# Designing a minibinder for a YARHG domain-containing protein

A phenylalanine at the end of a strand marks this site on a YARHG domain-containing protein from Bacteroidales. The first and fourth helices of a 67-residue minibinder gather around its ring.

Target sequence, possibly a single domain of the protein: MLFILIIIPKPLLPQATTVSLNDLMAIYSYDIARVKTILASKGFKLSYNGDKFGRVEFYQWYYGRTSHNAEAFMQRYISGDPGNDNWYDDGLEYIVYNPEEFQRLIRSCESIKMELLNSGQKEFTYEDSYIRDPGTFRIYQNDKYWIHFNAVQEADKMIYKVLVRNKPQ

Starting binder: MDIWEELVEFIYKMFPGIREKFGAEELAKKLREELSKKGVEPDPDKPRSYYRVIAEANRIVRRLLAK

Predicted starting complex, target first:
């Protein structure tokens, strides 16, 4: 009996997830227990579970075989100012390496007619901006959220970042 | 524990393999150098800066592991 070894060629692009735009907004708005359930059903594994670094409580899930070889990261952060008892900030950052997944999420914003606030092709920095490296960005909004899309060139690959936050007041 | 030692412990939890390449002090120094090049630093007056440190450090470590 000849054993046939099926060699699956390494994909040219990173593996895509099934995360939708609606999933991102739900993951941002739901409590952590619900988020854990949703992400597990989509093949994500928990790596940071409310671990603190300085002023930030950090949650991270990864998609892939291991966290160091992950194809995507889902990250929630909660930060507060101990000297300001009412100041509270949180965000959801989704990091993907598959360009088609990134573009699908952008098209989803357009298909539901979110307003395009701003876009550009250069590094763009606000004081609290997450845009550091040369690349492109697009920022959409609806009545509740800003959604920032950043495509960042890093060495020999692209990193695609999607940030969901409450709109500034 | 200072913030850079705290960052290294945070990274070791996610990337245990980096411990074989960099001890804690060496990794702290490397991360601080690389983050400084990006203009990223923890700032007690800007709470979100700590998230920026975590996010950029994760990318730096992945590049170090790819080599």
């Amino acid at each position: 009996m000849l054993f046939i070894l099926i060699i699956i060629p390494k994909p040219l692009l990173p593996q895509a997830t099934t995360v939708s735009l609606n999933d991102l907004m739900a993951i941002y708005s739901y409590d952590i227990a619900r988020v854990k359930t949703i992400l597990a059903s989509k093949g994500f594994k928990l790596s940071y579970n409310g671990d603190k670094f300085g002023r930030v409580e950090f949650y991270q899930w990864y998609y892939g075989r291991t966290s160091h070889n992950a194809e995507a990261f889902m990250q929630r952060y909660i930060s507060g100012d101990p000297g300001n008892d009412n100041w509270y900030d949180d965000g959801l950052e989704y990091i993907v390496y598959n360009p088609e997944e990134f573009q699908r999420l952008i098209r989803s914003c357009e298909s539901i007619k979110m307003e395009l606030l701003n876009s550009g092709q250069k590094e763009f920095t606000y004081e609290d901006s997450y845009i550091r490296d040369p690349g492109t960005f697009r920022i959409y909004q609806n009545d509740k959220y800003w959604i920032h899309f950043n495509a960042v060139q890093e060495a020999d690959k692209m990193i695609y970042k999607v940030l969901v936050r409450n709109k500034p007041q | 524990m200072d913030i850079w030692e705290e960052l290294v412990e945070f990274i070791y939890k996610m990337f245990p393999g980096i411990r074989e390449k960099f001890g804690a002090e060496e990794l702290a120094k490397k991360l601080r150098e690389e983050l400084s090049k990006k203009g990223v630093e923890p700032d007690p007056d800007k709470p979100r800066s700590y998230y920026r440190v975590i996010a950029e450090a994760n990318r730096i470590v992945r590049r170090l592991l790819a080599k």

All structures and binding effects described here are predictions, and nothing has been measured.

The phenylalanine is target F53, enclosed by binder I3, E6, L7, F10, Y50, V53 and I54. Binder helix 4 also crosses target V56, F58 and Y77 and pairs arginines with target D89 and E154. Each step edits the binder, starting from the best design so far, called the baseline.

## Step 1: V53L+E56R

V53L+E56R ranks far lower than the starting design and is dropped. In helix 4, binder V53 rests against target F53, while binder E56 grazes target K161. The variant has no reliable placement. A larger leucine may crowd the ring, or arginine may repel the lysine, but the two effects cannot be separated.

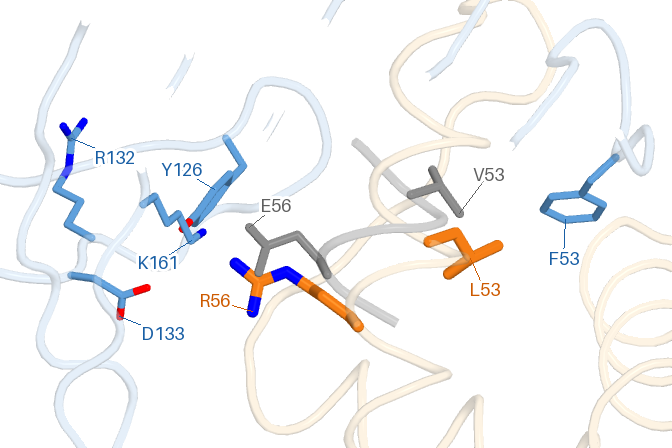
V53L+E56R near target F53 and K161, with old side chains gray, new ones orange and target residues blue. Throughout, dashed lines are the polar contacts of just the one model drawn; the discussion ignores those that don't recur across predictions.

## Step 2: F15H+P47N

The calculation strongly disfavors F15H+P47N, so the baseline stands. Binder F15, in a loop, lies against target H68, and binder P47, in helix 4, against target W87. Both replacements are more polar, which could weaken that packing, although the modelled complex is too uncertain to show what they do.

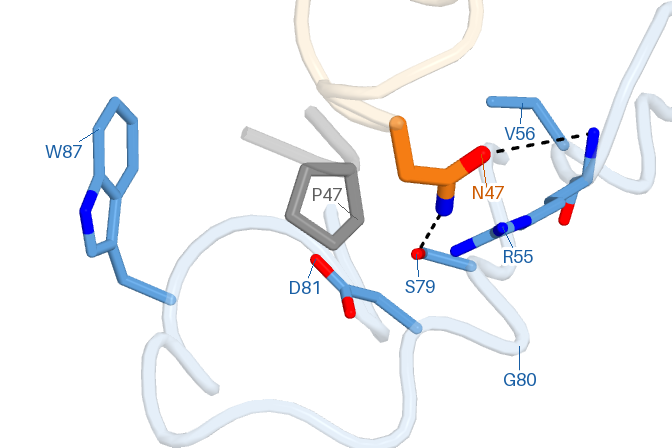
P47N with target R55, S79 and W87.

## Step 3: L7D

L7D makes the design much less likely to bind, by the model, and is discarded. Binder L7 belongs to the helix 1 surface that covers target F53. With aspartate there, no convincing bound arrangement emerges. A likely reason is that a carboxylate is costly to strip of water and gains little from an aromatic face.

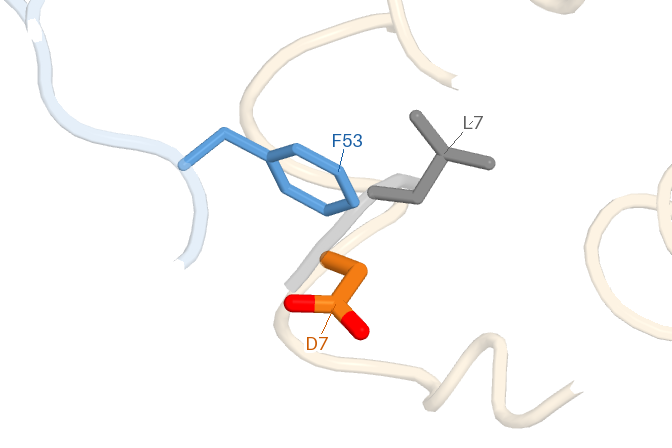
L7D beside target F53, with the variant overlaid on the earlier design's pose.

## Step 4: R32E+Y51W

R32E+Y51W ranks higher and becomes the baseline. Binder position 32, in helix 3, makes no lasting target contact in either form. In helix 4, binder Y51 lies on target V56, F58 and Y77 and hydrogen-bonds to Q75 and E93. Tryptophan keeps target V56 and Y77, extends to D89, D90, G91 and Y130, and hydrogen-bonds to S79.

The binder shifts, bringing its M14 onto target F58 but losing the hydrogen bond from its R48 to target Y77. The broader ring plausibly explains the gain, though neither edit is isolated.

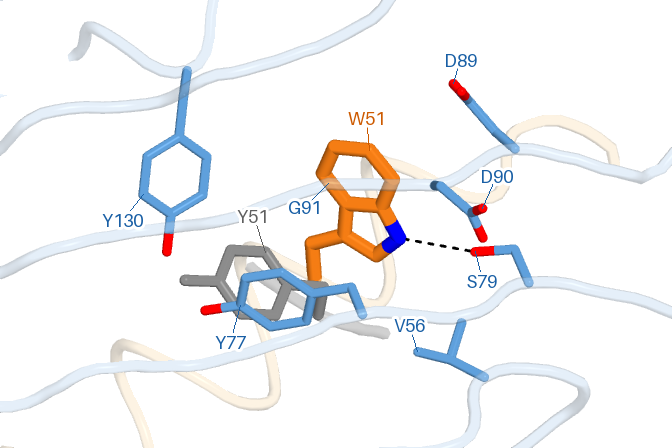
Y51W among target V56, Y77, S79, D89 and Y130.

## Step 5: L7W+R48W+W51R

With L7W+R48W+W51R, the design ranks far lower, and none of the edits is kept. They put a bulky ring beside target F53, remove binder R48's salt bridge to target D89, and replace an aromatic group over target V56 and Y77 with a charged one. Any could be responsible, since the model cannot place this variant with confidence.

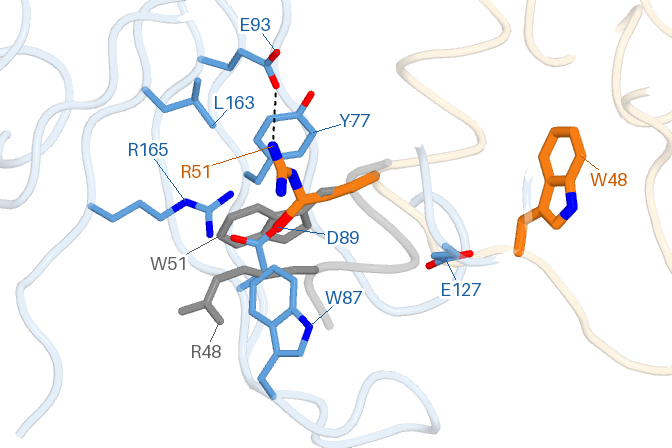
R48W+W51R near target Y77, D89, E93 and R165.

## Step 6: W51L

W51L is strongly disfavored by the calculation, and tryptophan stays. Leucine still touches target V56 and Y77, but gives up D89, D90, G91 and Y130, along with the hydrogen bond to S79. The binder moves, and its I54 leaves target V56. Hydrophobicity alone seems insufficient at a position where both tyrosine and tryptophan supply a ring and a polar group.

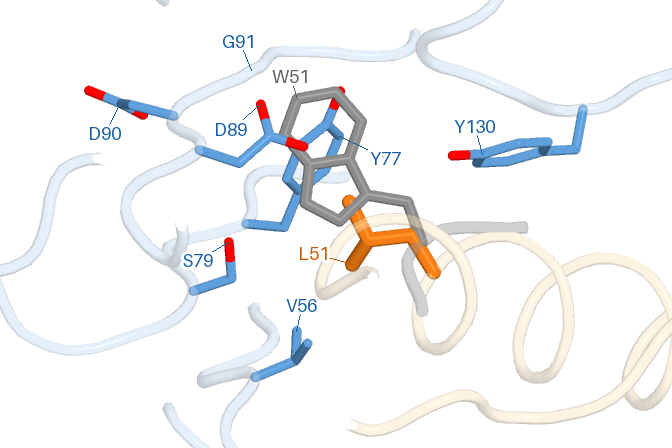
W51L with target V56, Y77, S79 and D89.

## Step 7: F15H

F15H alone ranks far lower and is set aside. In this baseline, neither residue at this loop position holds a stable target contact. Elsewhere, hydrogen bonds from binder N58 to target Q60 and from binder R62 to the target S67 backbone disappear, while other contacts form. The local contacts do not explain the size of the drop.

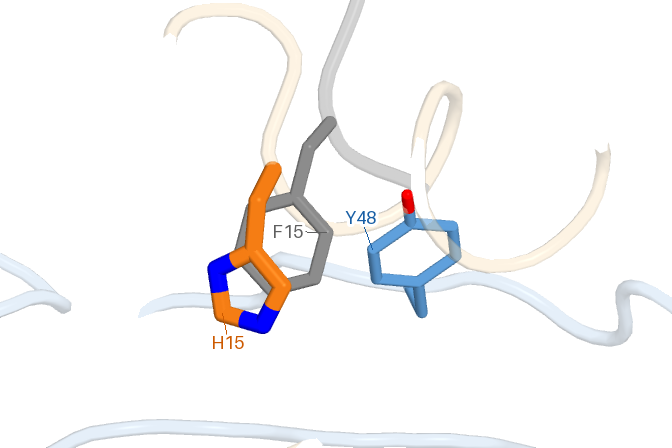
F15H shown with target Y48.

## Step 8: A28K+E32R+W51Y

By the model, A28K+E32R+W51Y is less likely to bind, leaving the baseline unchanged. This variant amounts to the starting sequence with A28K, and neither helix 3 position engages the target steadily. Tyrosine recovers its hydrogen bonds to target Q75 and E93 but loses tryptophan's contacts around S79 and D89 as the binder shifts. The result agrees with step 4, again without isolating position 51.

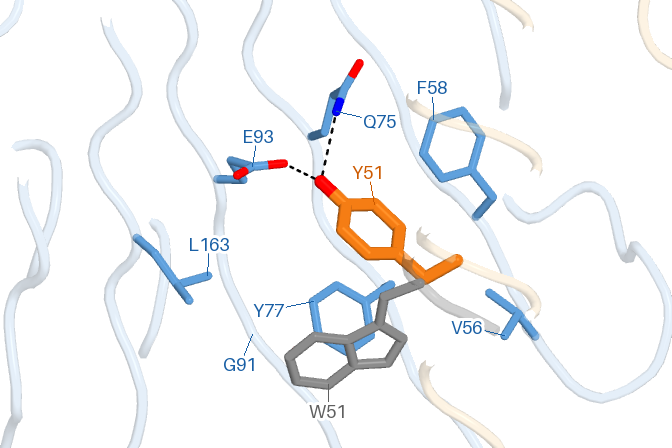
W51Y among target V56, F58, Q75, Y77 and E93.

## Step 9: D45Q+R48M

D45Q+R48M ranks much lower and is not carried forward. Binder D45, in a loop, only brushes target W87, and glutamine finds no regular partner. Binder R48 pairs with target D89 despite lying near the positive target R165; methionine instead leans on target Y88. In the shifted complex, binder W51 also loses target V56 and S79. The salt bridge may help position this end of helix 4, though the loop edit could contribute.

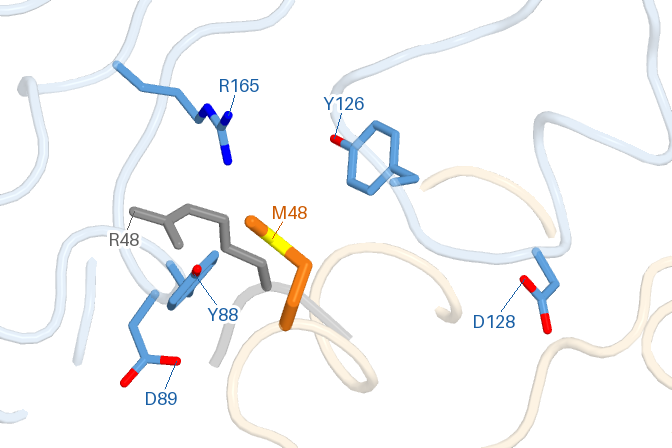
R48M near target Y88, D89 and R165.

## Step 10: P47S

The calculation heavily disfavors P47S, so proline remains. Binder P47 fits against target S79 and W87, whereas the serine variant has no dependable docking position. Proline offers a nonpolar ring and restrains the backbone near the start of a helix. Losing either property could account for the result, here and perhaps in step 2.

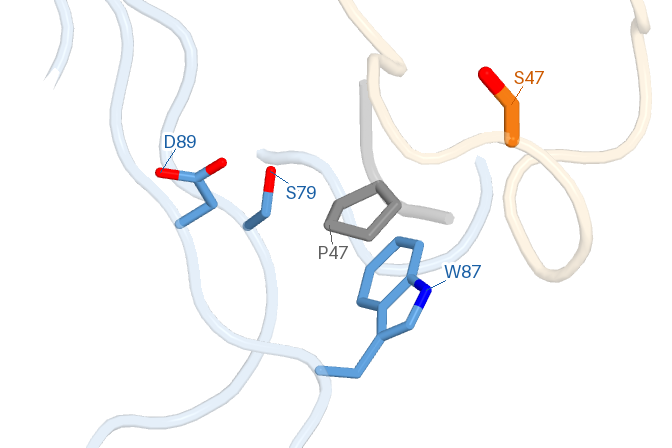
P47S beside target S79, W87 and D89, with the variant overlaid on the earlier design's pose.

## Step 11: E6D+R52K

E6D+R52K is far less likely to bind, by the model, and is dropped. In helix 1, aspartate still touches target F53 but lacks glutamate's hydrogen bond to the target G54 backbone. In helix 4, arginine lies along target S129 and Y130 and bonds to the S129 backbone, whereas lysine merely skims Y130 and I131. Both edits preserve charge, which suggests that reach and shape matter at one or both positions.

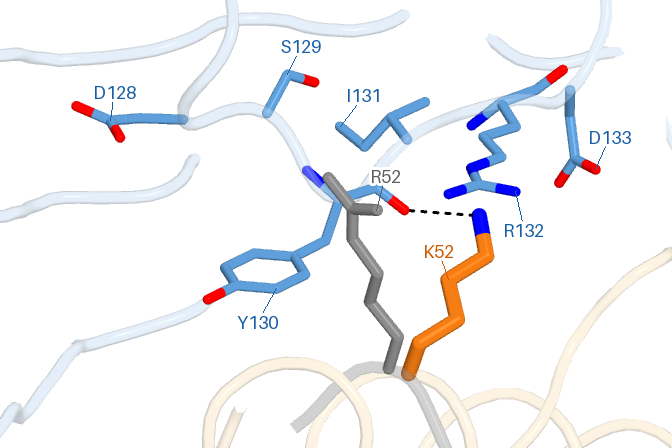
R52K with target S129, Y130 and I131.

## Step 12: P47E+R59Y

P47E+R59Y ranks far lower, and the baseline holds. The first edit removes the proline beside target S79 and W87. The second removes a helix 4 salt bridge to target E154, along with a possible repulsion from target K161. The variant's placement is too uncertain to divide the blame, although step 10 makes the proline a suspect.

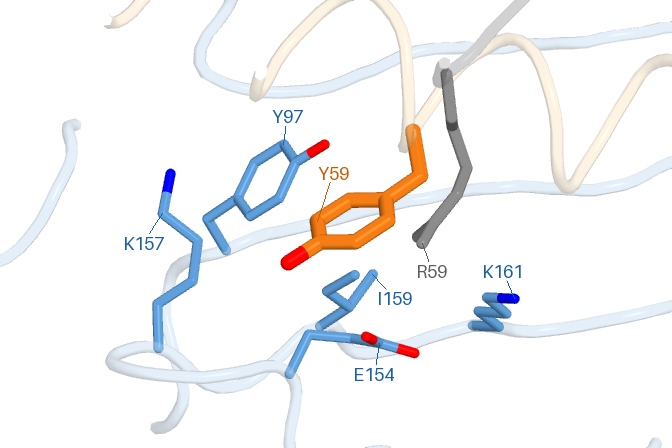
R59Y near target Y97, E154, I159 and K161.

## Step 13: N58D

N58D is favored by the calculation and joins R32E+Y51W in the baseline. In helix 4, asparagine hydrogen-bonds to target Q60. Aspartate keeps that bond and adds both packing and a hydrogen bond with target Y48. A carboxylate is a good acceptor for a tyrosine hydroxyl, which probably underlies the gain. The binder also resettles, bringing its R48 and W51 against target Y126 while its R52 leaves target Y130.

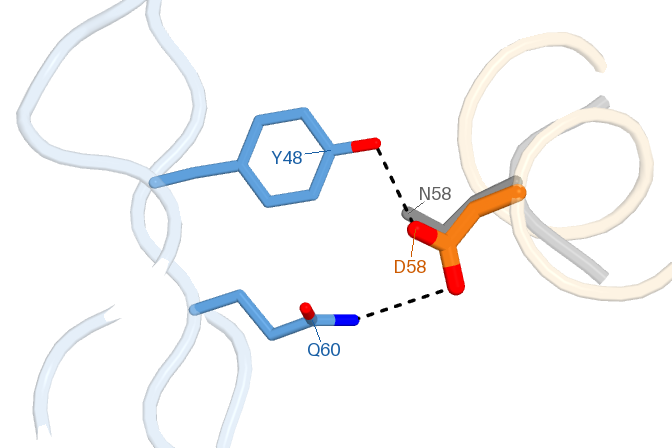
N58D with target Y48 and Q60.

## Step 14: L7I+K38H+W51Y

The model makes L7I+K38H+W51Y much less likely to bind, and it is discarded. Isoleucine still meets target F53. Binder K38, in helix 3, forms salt bridges with target D133 and E154 and a backbone hydrogen bond with R132, but histidine only just reaches target T125. Tyrosine returns to target Q75 and E93. As the binder moves, its E6 loses target F53 and G54. The lost salt bridges and a disturbed helix 1 are both plausible causes.

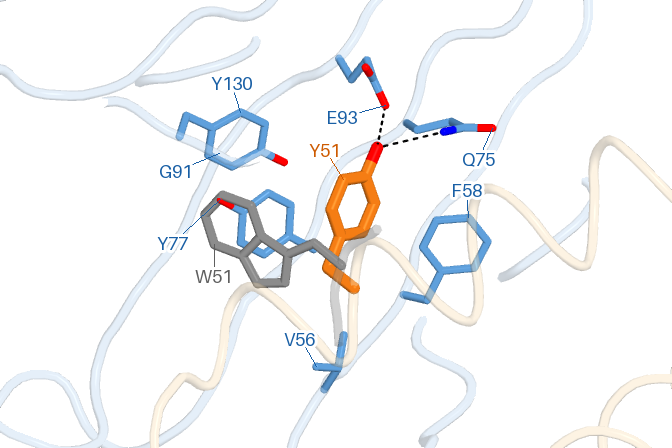
W51Y beside target F58, Q75, Y77 and E93.

## Step 15: G17E+Y50L+W51Y

G17E+Y50L+W51Y ranks higher, and all three edits enter the baseline. Binder position 17, in helix 2, has no persistent target contact before or after. At position 50 in helix 4, leucine keeps target F53 and exchanges G54 for V56. Binder Y51 rests on target F58 and Y77 and hydrogen-bonds to Q75 and E93. Nearby, target R55 gains a hydrogen bond with the binder P44 backbone and a salt bridge with binder D45.

W51Y also appears in the lower-ranked variants of steps 8 and 14, so the accompanying edits seem decisive. Leucine may complement tyrosine by covering target V56, but no variant tests that alone.

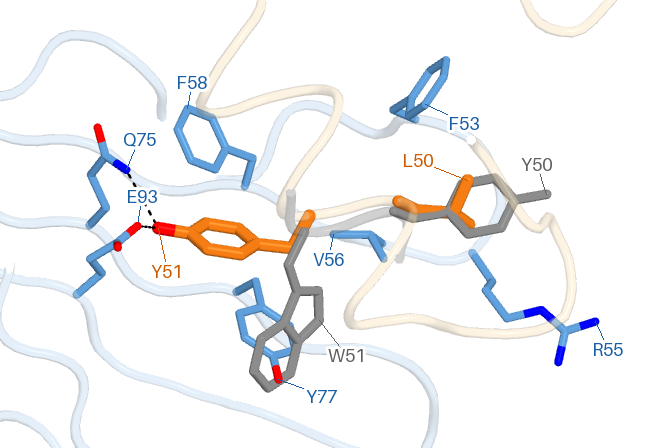
Y50L+W51Y among target F53, V56, F58, Q75, Y77 and E93.

## Step 16: F10I

F10I is strongly disfavored by the calculation, and phenylalanine is retained. From helix 1, binder F10 spans target Y48, D51, K52, F53 and F58. Isoleucine reaches only Y48 and F53 of that patch. The binder shifts, and its R48 loses a salt bridge to target E127. A small branched side chain apparently cannot cover the surface that the flat ring does.

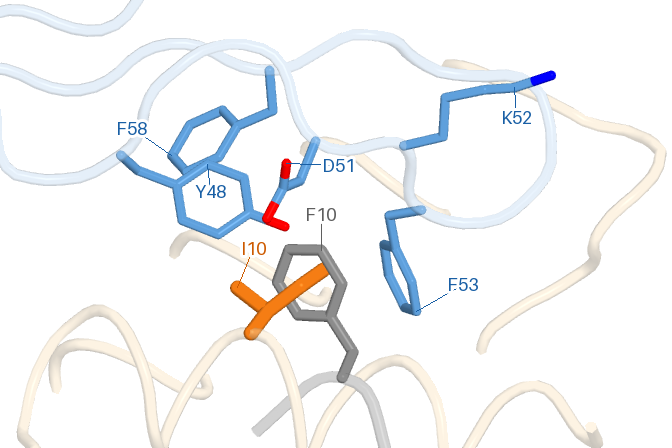
F10I with target Y48, D51, K52, F53 and F58.

## The resulting design

The best design is that of step 15, which differs from the start by G17E+R32E+Y50L+N58D. It ranks far higher than the starting binder, and its interface is predicted with confidence.

Final binder: MDIWEELVEFIYKMFPEIREKFGAEELAKKLEEELSKKGVEPDPDKPRSLYRVIAEADRIVRRLLAK

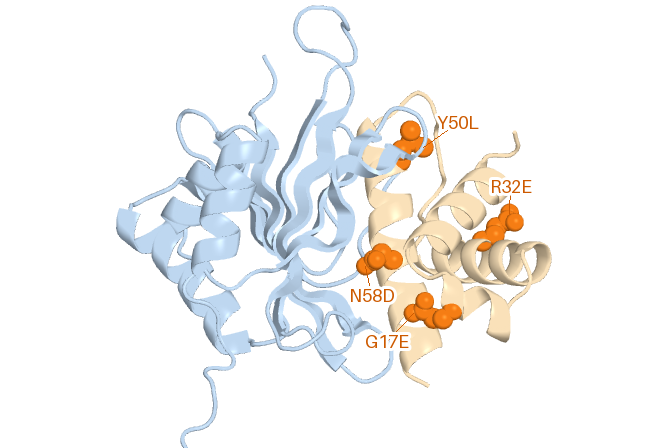
The whole final complex, with the target pale blue, the binder pale orange and side chains that differ from the start as orange spheres.

## What this target wants from a binder

The predictions favor a nonpolar enclosure for target F53, built from binder I3, L7, L50, V53 and I54, with an aromatic ring at position 10 reaching across to target Y48 and F58. At its edge, binder E6 is long enough to bond to the target G54 backbone.

Along helix 4, they favor proline at 47, a hydrogen-bonding aromatic at 51, and aspartate at 58 facing target Y48 and Q60. Either tyrosine or tryptophan can serve at 51, depending on the other edits. Charged partners surround this core: binder R48 meets target D89, E127 and D128, binder R52 meets target E93, and binder K38, R59 and R63 meet target E154.

The clearest things to avoid, from single edits, are aspartate at binder position 7, smaller aliphatic side chains at 10 or 51, serine at 47 and, for reasons the contacts leave open, histidine at 15. Combined edits add a less certain warning against removing the binder's salt bridges or shortening its E6 and R52, even when charge is preserved.